# Side-chain swaps in a minibinder against a DsrE/DsrF-like protein

How does a helical binder hold on to a surface made mostly of loops? The site on this target, a DsrE/DsrF-like family protein from Planctomycetia, mixes exposed backbone groups, acidic side chains, arginines and a few hydrophobic residues. A partner has to cover the nonpolar parts while leaving the polar ones satisfied, either by its own groups or by water.

Target sequence: MLFRVMFLATLLLPLAQSSARADDAKPAGDKQQVVVHLSHFTDDLHRCFMALKVANLMQEHGAEVTIFLDLEGVRLAERRQSLDLTWGPDSPTLSTHYDSFTEGGGKVVVCPHCAKSARIGDGALKRNAEIATMPSLGKMLMDADKIMDY

Starting binder, 67 residues: QSHLARQLKQQLKNLKDSDDPEQQARNVINFLVHTARNYPDLLEEVLRLLQWFVREVARIILDRAQQ

Predicted complex (target, then binder):
């Protein structure tokens, strides 16, 4: 009788230790950090629509979302560039998707080298858009839980 | 044919089925004007595409007005 009880107690200890690994779970209140990367503009407007729609979708599901723009994508963030295009008849415009994203707290981050090449300064960007520094860009990308490319 | 020309052909398809084709056409024209200002190296292409786009829009709107 004593040996059977000791044997059962020994077998249960590994299961208790396995439960201890759940303590490494992400702290309560942490949102998923999602980066939506977009490298296109006039060369592929459809990708612009998809990137903005997916960014809004992830935000609606509780993620903290940043849109990262480089290459041709940086021009999407120019203040004096209209985004009042649709992709289907009478569908929401790209500007509607942008405004919905930023009104929901979404941020837009622009590659500093690509902005410089495009002659886009900080004062020339749309709402909630900023030119990153290389250190802040690196940290954002390394801290992301998900990165989606468009 | 250029990447921008392909994008504009999609915009023309949208216009054929739009409830307000004149407003959508104005929005595309405004986009092109901004693009010409912001992309100096594309100015000649954008101006040529703008001329073509306006002619196609006029054809679509007039055809729909006869229905």
């Amino acid at each position: 009788m004593l040996f059977r009880v000791m044997f059962l107690a020994t077998l249960l200890l590994p299961l208790a230790q396995s439960s201890a690994r759940a303590d490494d779970a992400k702290p309560a209140g942490d949102k998923q950090q999602v980066v939506v990367h977009l490298s296109h503009f006039t060369d592929d407007l459809h990708r612009c629509f998809m990137a903005l729609k997916v960014a809004n979708l992830m935000q609606e599901h509780g993620a903290e979302v940043t849109i990262f723009l480089d290459l041709e994508g940086v021009r999407l963030a120019e203040r004096r560039q209209s985004l009042d295009l649709t992709w289907g008849p009478d569908s929401p415009t790209l500007s509607t998707h942008y405004d919905s994203f930023t009104e929901g707290g979404g941020k837009v981050v622009v590659c500093p080298h690509c902005a410089k090449s495009a002659r886009i300064g900080d004062g020339a960007l749309k709402r909630n858009a900023e030119i990153a520094t290389m250190p802040s860009l690196g940290k954002m990308l390394m801290d992301a839980d998900k990165i989606m490319d468009y | 044919q250029s990447h921008l020309a392909r994008q504009l052909k999609q915009q023309l398809k949208n216009l054929k089925d739009s409830d307000d084709p004149e407003q959508q056409a104005r929005n595309v024209i405004n986009f092109l004007v901004h693009t010409a200002r912001n992309y100096p190296d594309l100015l000649e292409e954008v101006l040529r595409l703008l001329q073509w786009f306006v002619r196609e829009v006029a054809r679509i709107i007039l055809d729909r007005a006869q229905q």

In the starting model, binder helix 1 runs past target D43 to L45 and T86 to P89, and the loop that follows meets target D90. Binder helix 2 lies against target F41, T42, L45 and the stretch from E78 to L85, and the loop after it reaches target R75.

Nothing here has been made or assayed, so all structures and binding effects are computed predictions. Each mutant is built on the baseline, the best design up to that point, and compared with it.

## 1. Q11R

For the Q11R mutant, predicted affinity for the target falls sharply relative to the baseline. Binder Q11, in helix 1, hydrogen-bonds to the backbone of target T86. With arginine there, the complex cannot be modelled with confidence, so there are no new contacts to inspect. Arginine can also donate hydrogen bonds, but it is longer and charged, and it may not fit where a neutral amide does. Q11 stays.

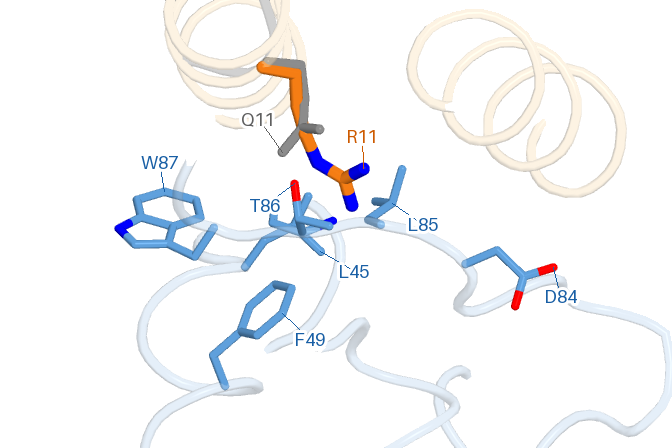
Q11R laid onto the earlier design's pose near target L45, L85, T86 and W87, with the old side chain gray, the new one orange and target residues blue. Throughout, dashed lines are the polar contacts of just the one model drawn; the text follows the consensus of the predictions, so the two can differ.

## 2. Y39N

The Y39N mutant is predicted to bind the target more avidly than the baseline. Binder Y39, in the loop after helix 2, hydrogen-bonds to target R75 and rests against it, and the smaller asparagine does the same. Nearby, the backbone of binder F31 gains a hydrogen bond to target Q81, and binder N38 gains one to the backbone of target R80. Removing the ring may let this end of the helix settle more closely against the target. Y39N enters the baseline.

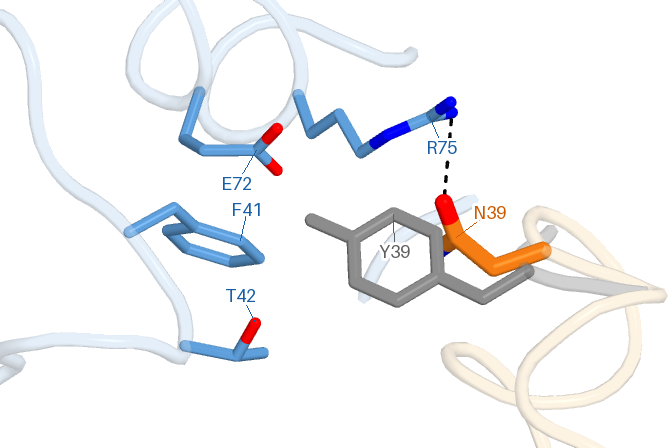
Y39N with target F41, T42, E72 and R75.

## 3. F31M

F31M is evaluated for its predicted effect on binding, and the call is strongly unfavorable. From the middle of binder helix 2, F31 packs against target F41, T42, L45 and L85. Methionine keeps the backbone hydrogen bond to target Q81, but of that packing only L85 remains. A thin, flexible chain apparently cannot cover the largely hydrophobic patch that a broad ring spans. The baseline keeps F31.

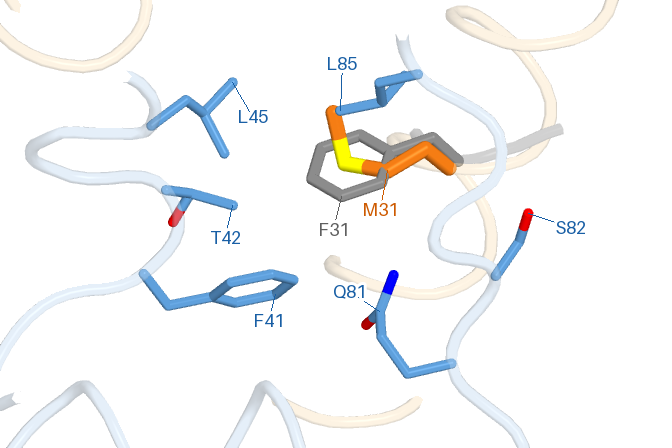
F31M among target F41, T42, L45, Q81, S82 and L85.

## 4. L4W

Put simply, L4W is predicted to make this binder stick to the target much less tightly. Binder L4, near the start of helix 1, leans on target T42, and so does tryptophan. Binder Q10 and N14 gain hydrogen bonds to target W87 and T86, respectively, while binder N38 loses its bond to the backbone of target R80.

These contacts do not explain so large a drop. The bulky indole may disturb how the helices sit together or against the target. The swap is dropped.

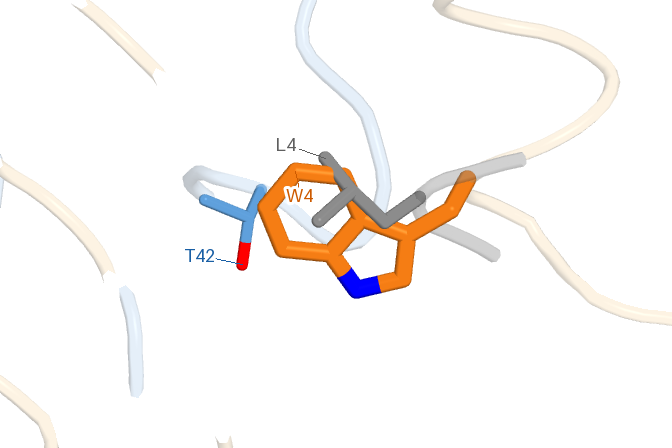
L4W beside target T42.

## 5. F31H

For the F31H mutant, computed affinity falls far below that of the baseline. No reliable binding mode emerges to replace the packing of binder F31 on target F41, T42, L45 and L85. Histidine is flat and aromatic, but it is smaller than phenylalanine, and its ring nitrogens need polar partners. Together with F31M, this suggests that the patch calls for both a broad shape and a nonpolar surface. F31 remains.

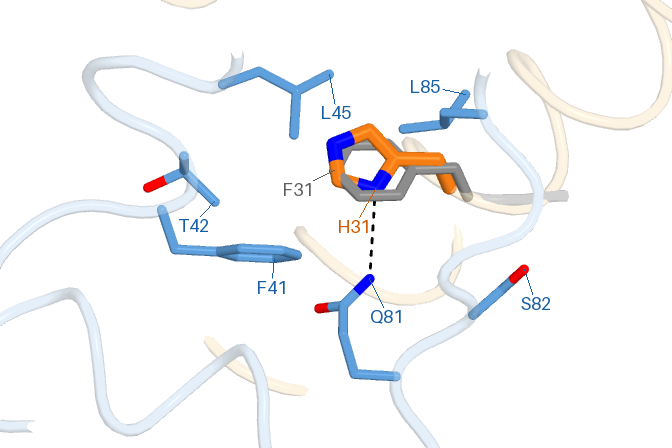
F31H with target F41, T42, L45, Q81, S82 and L85.

## 6. N38D

The N38D mutant is predicted to bind less avidly than the baseline. Binder N38, at the end of helix 2, lies against target E78 and hydrogen-bonds to target Q81 and the R80 backbone, while its own backbone bonds to target R75. Aspartate keeps the contact with E78 but none of those bonds, and it puts a negative charge next to that glutamate.

Since the two side chains have almost the same shape, charge repulsion is a plausible cause. A new bond from binder N14 to the target T86 backbone does not make up the difference, and the baseline is unchanged.

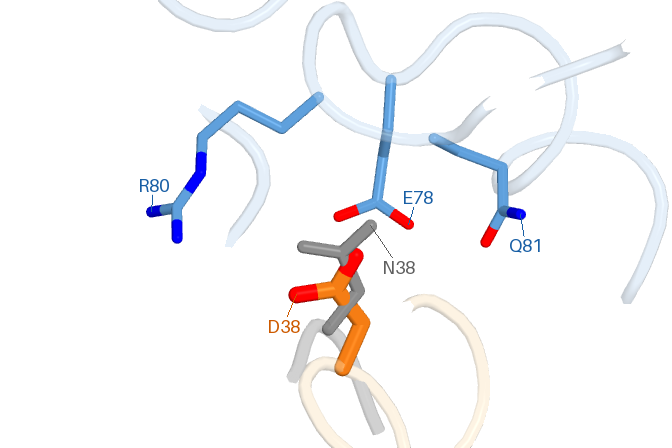
N38D next to target E78, R80 and Q81.

## 7. Q24E

Assessed for its effect on modelled binding, Q24E comes out unfavorable. In the baseline, binder Q24 in helix 2 only grazes target T86 and D90, and glutamate makes no lasting contact at all. Binder N14 gains a hydrogen bond to T86, but the region between the helices loosens: binder D17 leaves target P89, S18 loses its hydrogen bond to target D90, and D19 stops packing against D90.

This part of the binder is already acidic, and another carboxylate may push it away from D90. Q24 is kept.

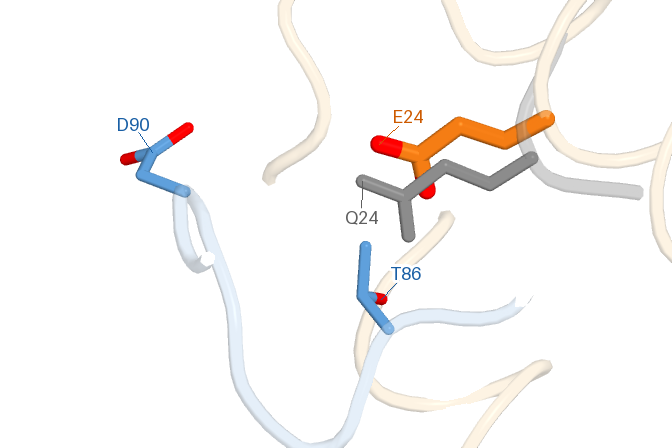
Q24E near target T86 and D90.

## 8. N39S

In short, N39S is expected to leave the binder sticking about as tightly as before. Serine keeps the hydrogen bond that binder N39 makes to target R75 but gives up the packing. Along helix 1, binder L4 and Q10 lose touch with target T42 and W87, and binder Q7 loses its bond to the target L45 backbone, all without a clear predicted cost. Either small polar residue seems adequate at position 39. With no gain, the baseline retains asparagine.

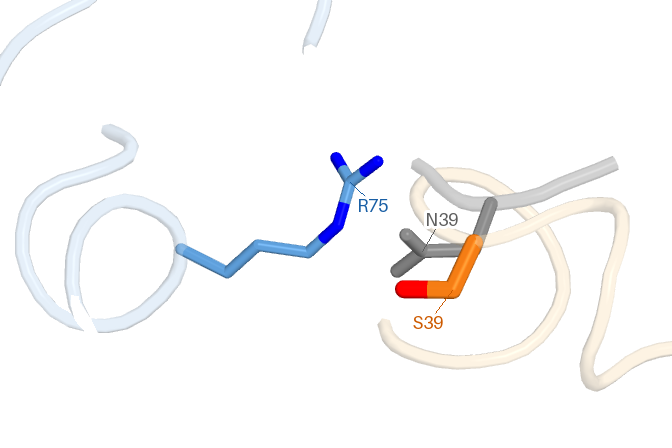
N39S beside target R75.

## 9. D20P

With D20P, predicted affinity for the target falls relative to the baseline. Binder D20, in the loop between helices 1 and 2, makes only glancing contact with target D90, and proline makes no steady contact. Binder Q11 picks up packing on target L85, but binder D17 comes off target P89, and both S18 and the D19 backbone lose their hydrogen bonds to D90.

Removing an acid near D90 might seem helpful. However, proline also restricts the backbone and lacks an amide hydrogen, which may reshape the loop that positions those neighbors. The swap is set aside.

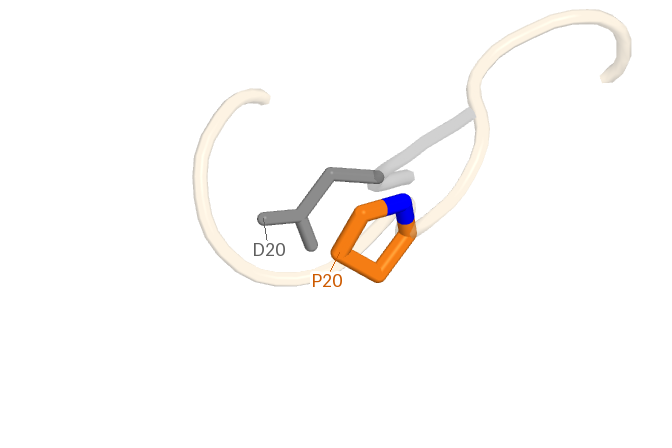
D20P, with no target residue close enough to be drawn.

## 10. N38L

The N38L mutant is expected to bind more avidly than the baseline. The hydrogen bonds from binder position 38 to target R75, R80 and Q81 disappear, and leucine instead packs against target E78, R80 and Q81. Binder N14 also gains a bond to the target T86 backbone, though that appeared with L4W and N38D too.

Glutamate, arginine and glutamine all have nonpolar carbon stems beneath their polar tips, and leucine probably rests on these. As both aspartate and leucine give up the asparagine's bonds, the difference between them appears to be repulsion versus added packing. The baseline is now Y39N/N38L.

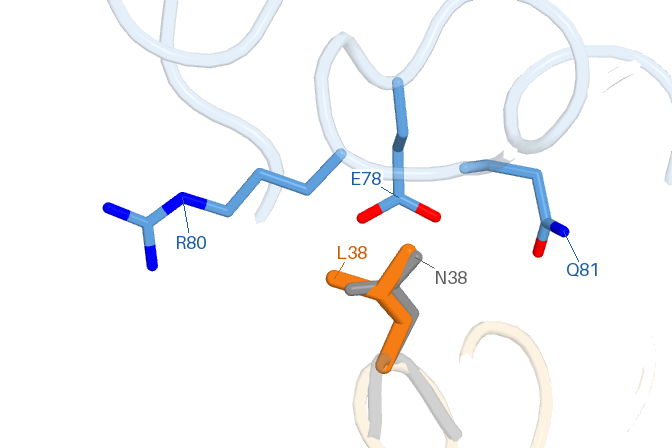
N38L against target E78, R80 and Q81.

## 11. R37L/R59K

R37L/R59K is evaluated for its predicted effect on binding, and the call is neutral. Binder R37, in helix 2, touches target R80 and brings a like charge close to it. Leucine removes both the repulsion and the contact. Binder position 59, in helix 3, has no steady contact with the target as either arginine or lysine.

Meanwhile, binder N14 trades its hydrogen bonds to the backbone of target T86 and G88 for one to the backbone of W87. The pair alone cannot show whether each swap is harmless or the two cancel. Neither is carried forward.

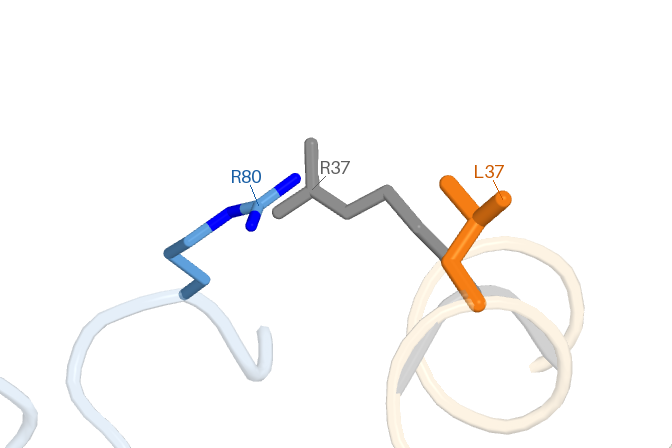
The R37L swap of R37L/R59K, near target R80.

## 12. D17E

Put simply, the D17E binder is predicted to hold the target much as the baseline does. Binder D17, at the end of helix 1, packs against target P89, and so does glutamate. The charge is the same and the extra methylene finds no new partner, so this contact seems to tolerate a small change in length. D17 stays.

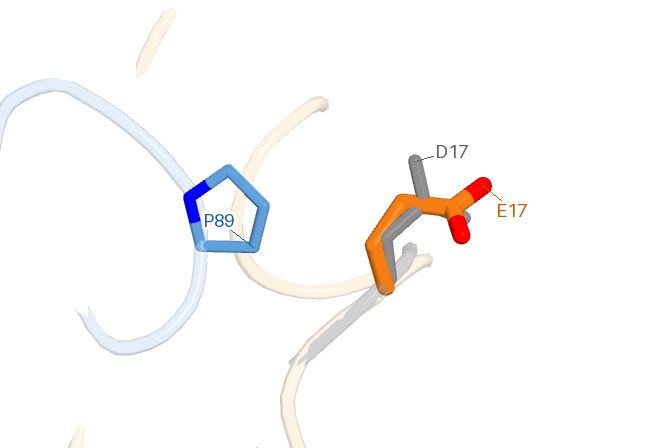
D17E beside target P89.

## 13. R37L

For R37L alone, computed affinity stays about level with the baseline. Again, leucine at binder position 37 gives up the arginine's contact with target R80 along with the close approach of like charges. Those effects may offset each other, or both may be small at a site open to water. The result also suggests that R59K was not masking a gain or a loss in the double mutant. The baseline stands.

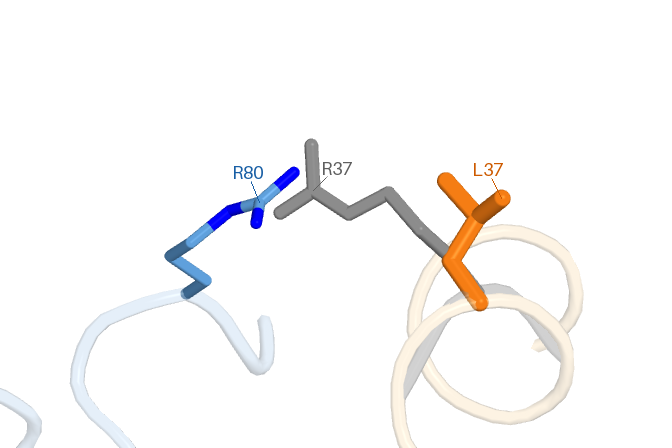
R37L with target R80.

## 14. L4K/F31L

The L4K/F31L mutant is predicted to bind far less avidly than the baseline. Binder L4 normally touches target T42, while binder F31 now packs on target F41, T42, L45, Q81 and L85. The double mutant cannot be placed on the target with confidence.

Lysine brings a charge to a nonpolar position, and leucine shrinks the side chain covering the hydrophobic patch. Either could be responsible, and this mutant does not separate them. Both swaps are dropped.

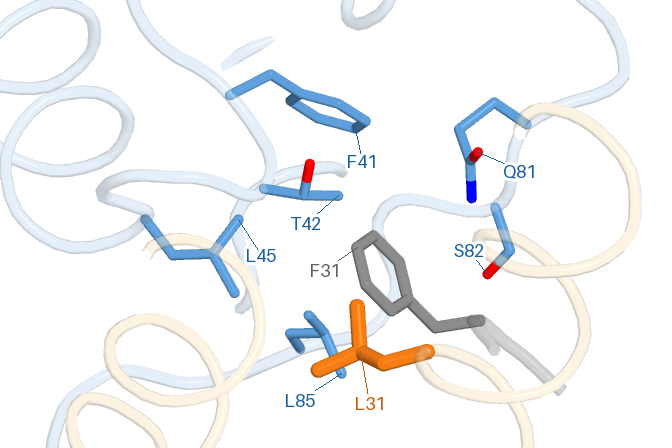
The F31L swap of L4K/F31L, laid onto the earlier design's pose among target F41, T42, L45, Q81, S82 and L85.

## 15. R37Y

Judged by its modelled effect on binding, R37Y is neutral. Tyrosine at binder position 37 keeps the packing on target R80 and replaces the like-charge pairing with a hydrogen bond. That looks like better chemistry, yet it brings no clear predicted gain. An exposed hydrogen bond may be worth little when water can serve the same groups. R37 is retained.

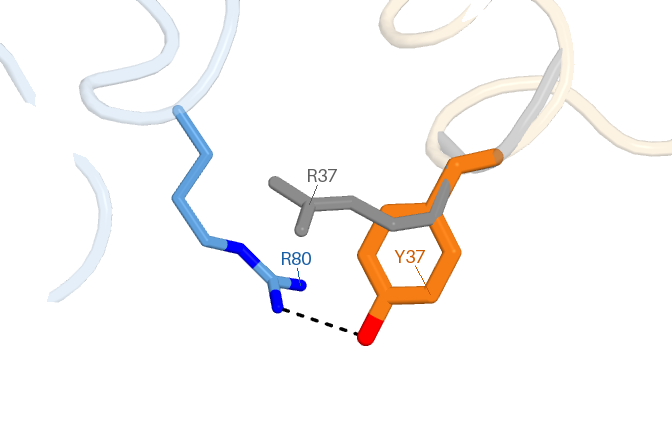
R37Y next to target R80.

## 16. R37E

In plain terms, R37E is expected to leave the binder's grip about where it was. Reversing the charge at binder position 37 could in principle create a salt bridge with target R80, but the glutamate forms no steady contact with the target. Arginine, leucine, tyrosine and glutamate all fare alike, which suggests that the interface depends little on this side chain. The baseline is unchanged.

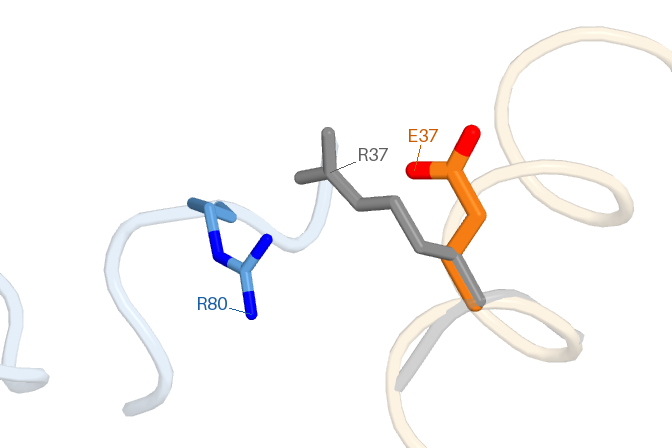
R37E near target R80.

## 17. L4Q

For the L4Q mutant, predicted affinity falls relative to the baseline. Glutamine loses the contact that binder L4 makes with target T42. Elsewhere, binder Q7 gains packing on target D43, and binder N14 and N39 gain hydrogen bonds to target T86 and R75, respectively.

The missing T42 contact is an incomplete explanation, since L4W keeps it and does badly, while N39S loses it without clear harm. A medium-sized hydrophobic residue here may also help to seat helix 1. L4 stays.

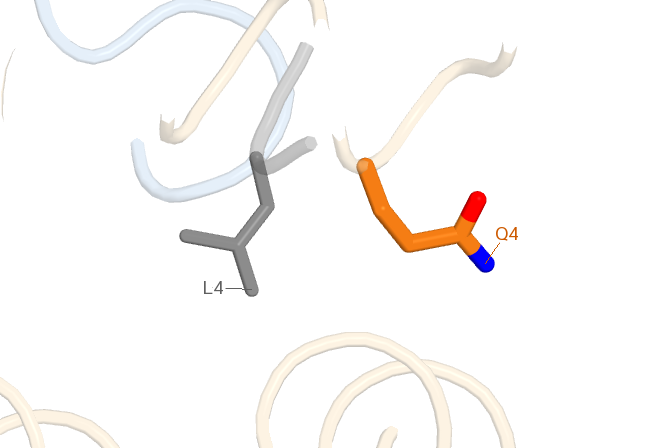
L4Q with the old binder laid onto the new pose and no target residue close enough to be drawn.

## 18. F31L

The F31L mutant is expected to bind much less avidly than the baseline. Where binder F31 spans target F41, T42, L45, Q81 and L85, leucine yields no dependable model of the complex. This swap is therefore enough to account for the L4K/F31L result, and the effect of L4K alone remains unknown.

Leucine and methionine are hydrophobic and histidine is aromatic, yet none substitutes for phenylalanine. The patch seems to need its combination of size, flatness and nonpolarity. F31 is kept.

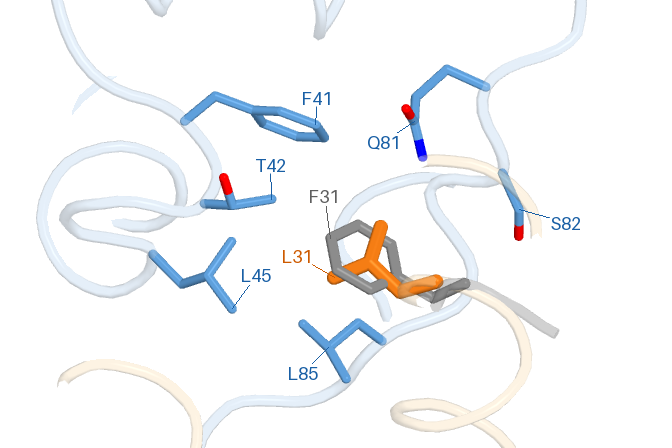
F31L among target F41, T42, L45, Q81, S82 and L85.

## 19. N14I/H34S

N14I/H34S is evaluated for its predicted effect on binding, and the call is favorable. In helix 1, binder N14 hydrogen-bonds to the backbone of target T86 and G88 and touches G88. Isoleucine gives up those bonds and packs against target W87 and G88.

In helix 2, binder H34 bonds to the backbone of target R80 and S82 and packs on Q81 and S82. Serine keeps the S82 bond and the Q81 packing, drops the other contacts, and adds a hydrogen bond to Q81. Binder F31 loses its contacts with target T42 and Q81 but stays on F41, L45 and L85.

Isoleucine may offer the tryptophan a better nonpolar partner, and serine may fit more easily against the target loop. Neither swap is tried alone, so the credit belongs to the pair, and both are carried forward.

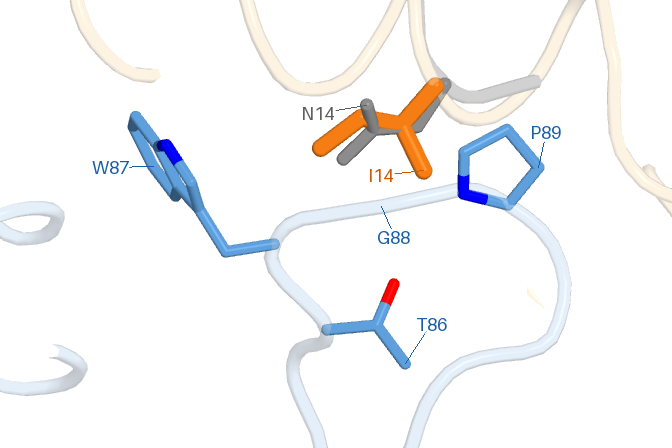
The N14I swap of N14I/H34S, with target T86, W87, G88 and P89.

## The best design

The best design is N14I/H34S/N38L/Y39N. It is predicted to bind far better than the starting binder, and its interface is modelled with confidence.

Final sequence: QSHLARQLKQQLKILKDSDDPEQQARNVINFLVSTARLNPDLLEEVLRLLQWFVREVARIILDRAQQ

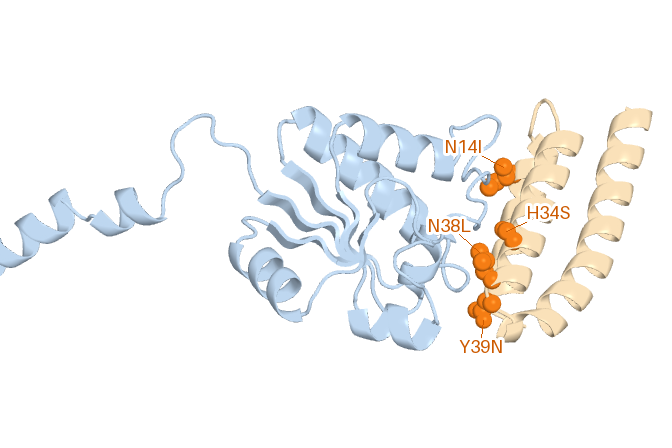
The whole final complex, with the target pale blue, the binder pale orange and the side chains that differ from the start as orange spheres.

## What this target wants from a binder

Above all, the predictions favor phenylalanine at binder position 31, covering target F41, L45 and L85, with binder V28 also on L85. Along helix 1, they favor leucine at position 4, by target T42, and glutamine at 11, bonded to the target T86 backbone. Isoleucine at 14, against target W87 and G88, is favored together with serine at 34, which hydrogen-bonds to target Q81 and S82.

At the end of helix 2, the predictions favor leucine at binder position 38, lying on target E78, R80 and Q81. They also favor a small polar residue at 39, beside target R75, where asparagine and serine do about equally well. Binder position 37 tolerates varied chemistry, and 17 accepts either acid.

The predictions argue against methionine, histidine or leucine at binder position 31, tryptophan or glutamine at 4, arginine at 11 and proline at 20. They also argue against new negative charge at 38 or 24, near target E78 and D90. Across this polar site, they tend to reward well-fitted packing and compatible charge more reliably than extra hydrogen bonds.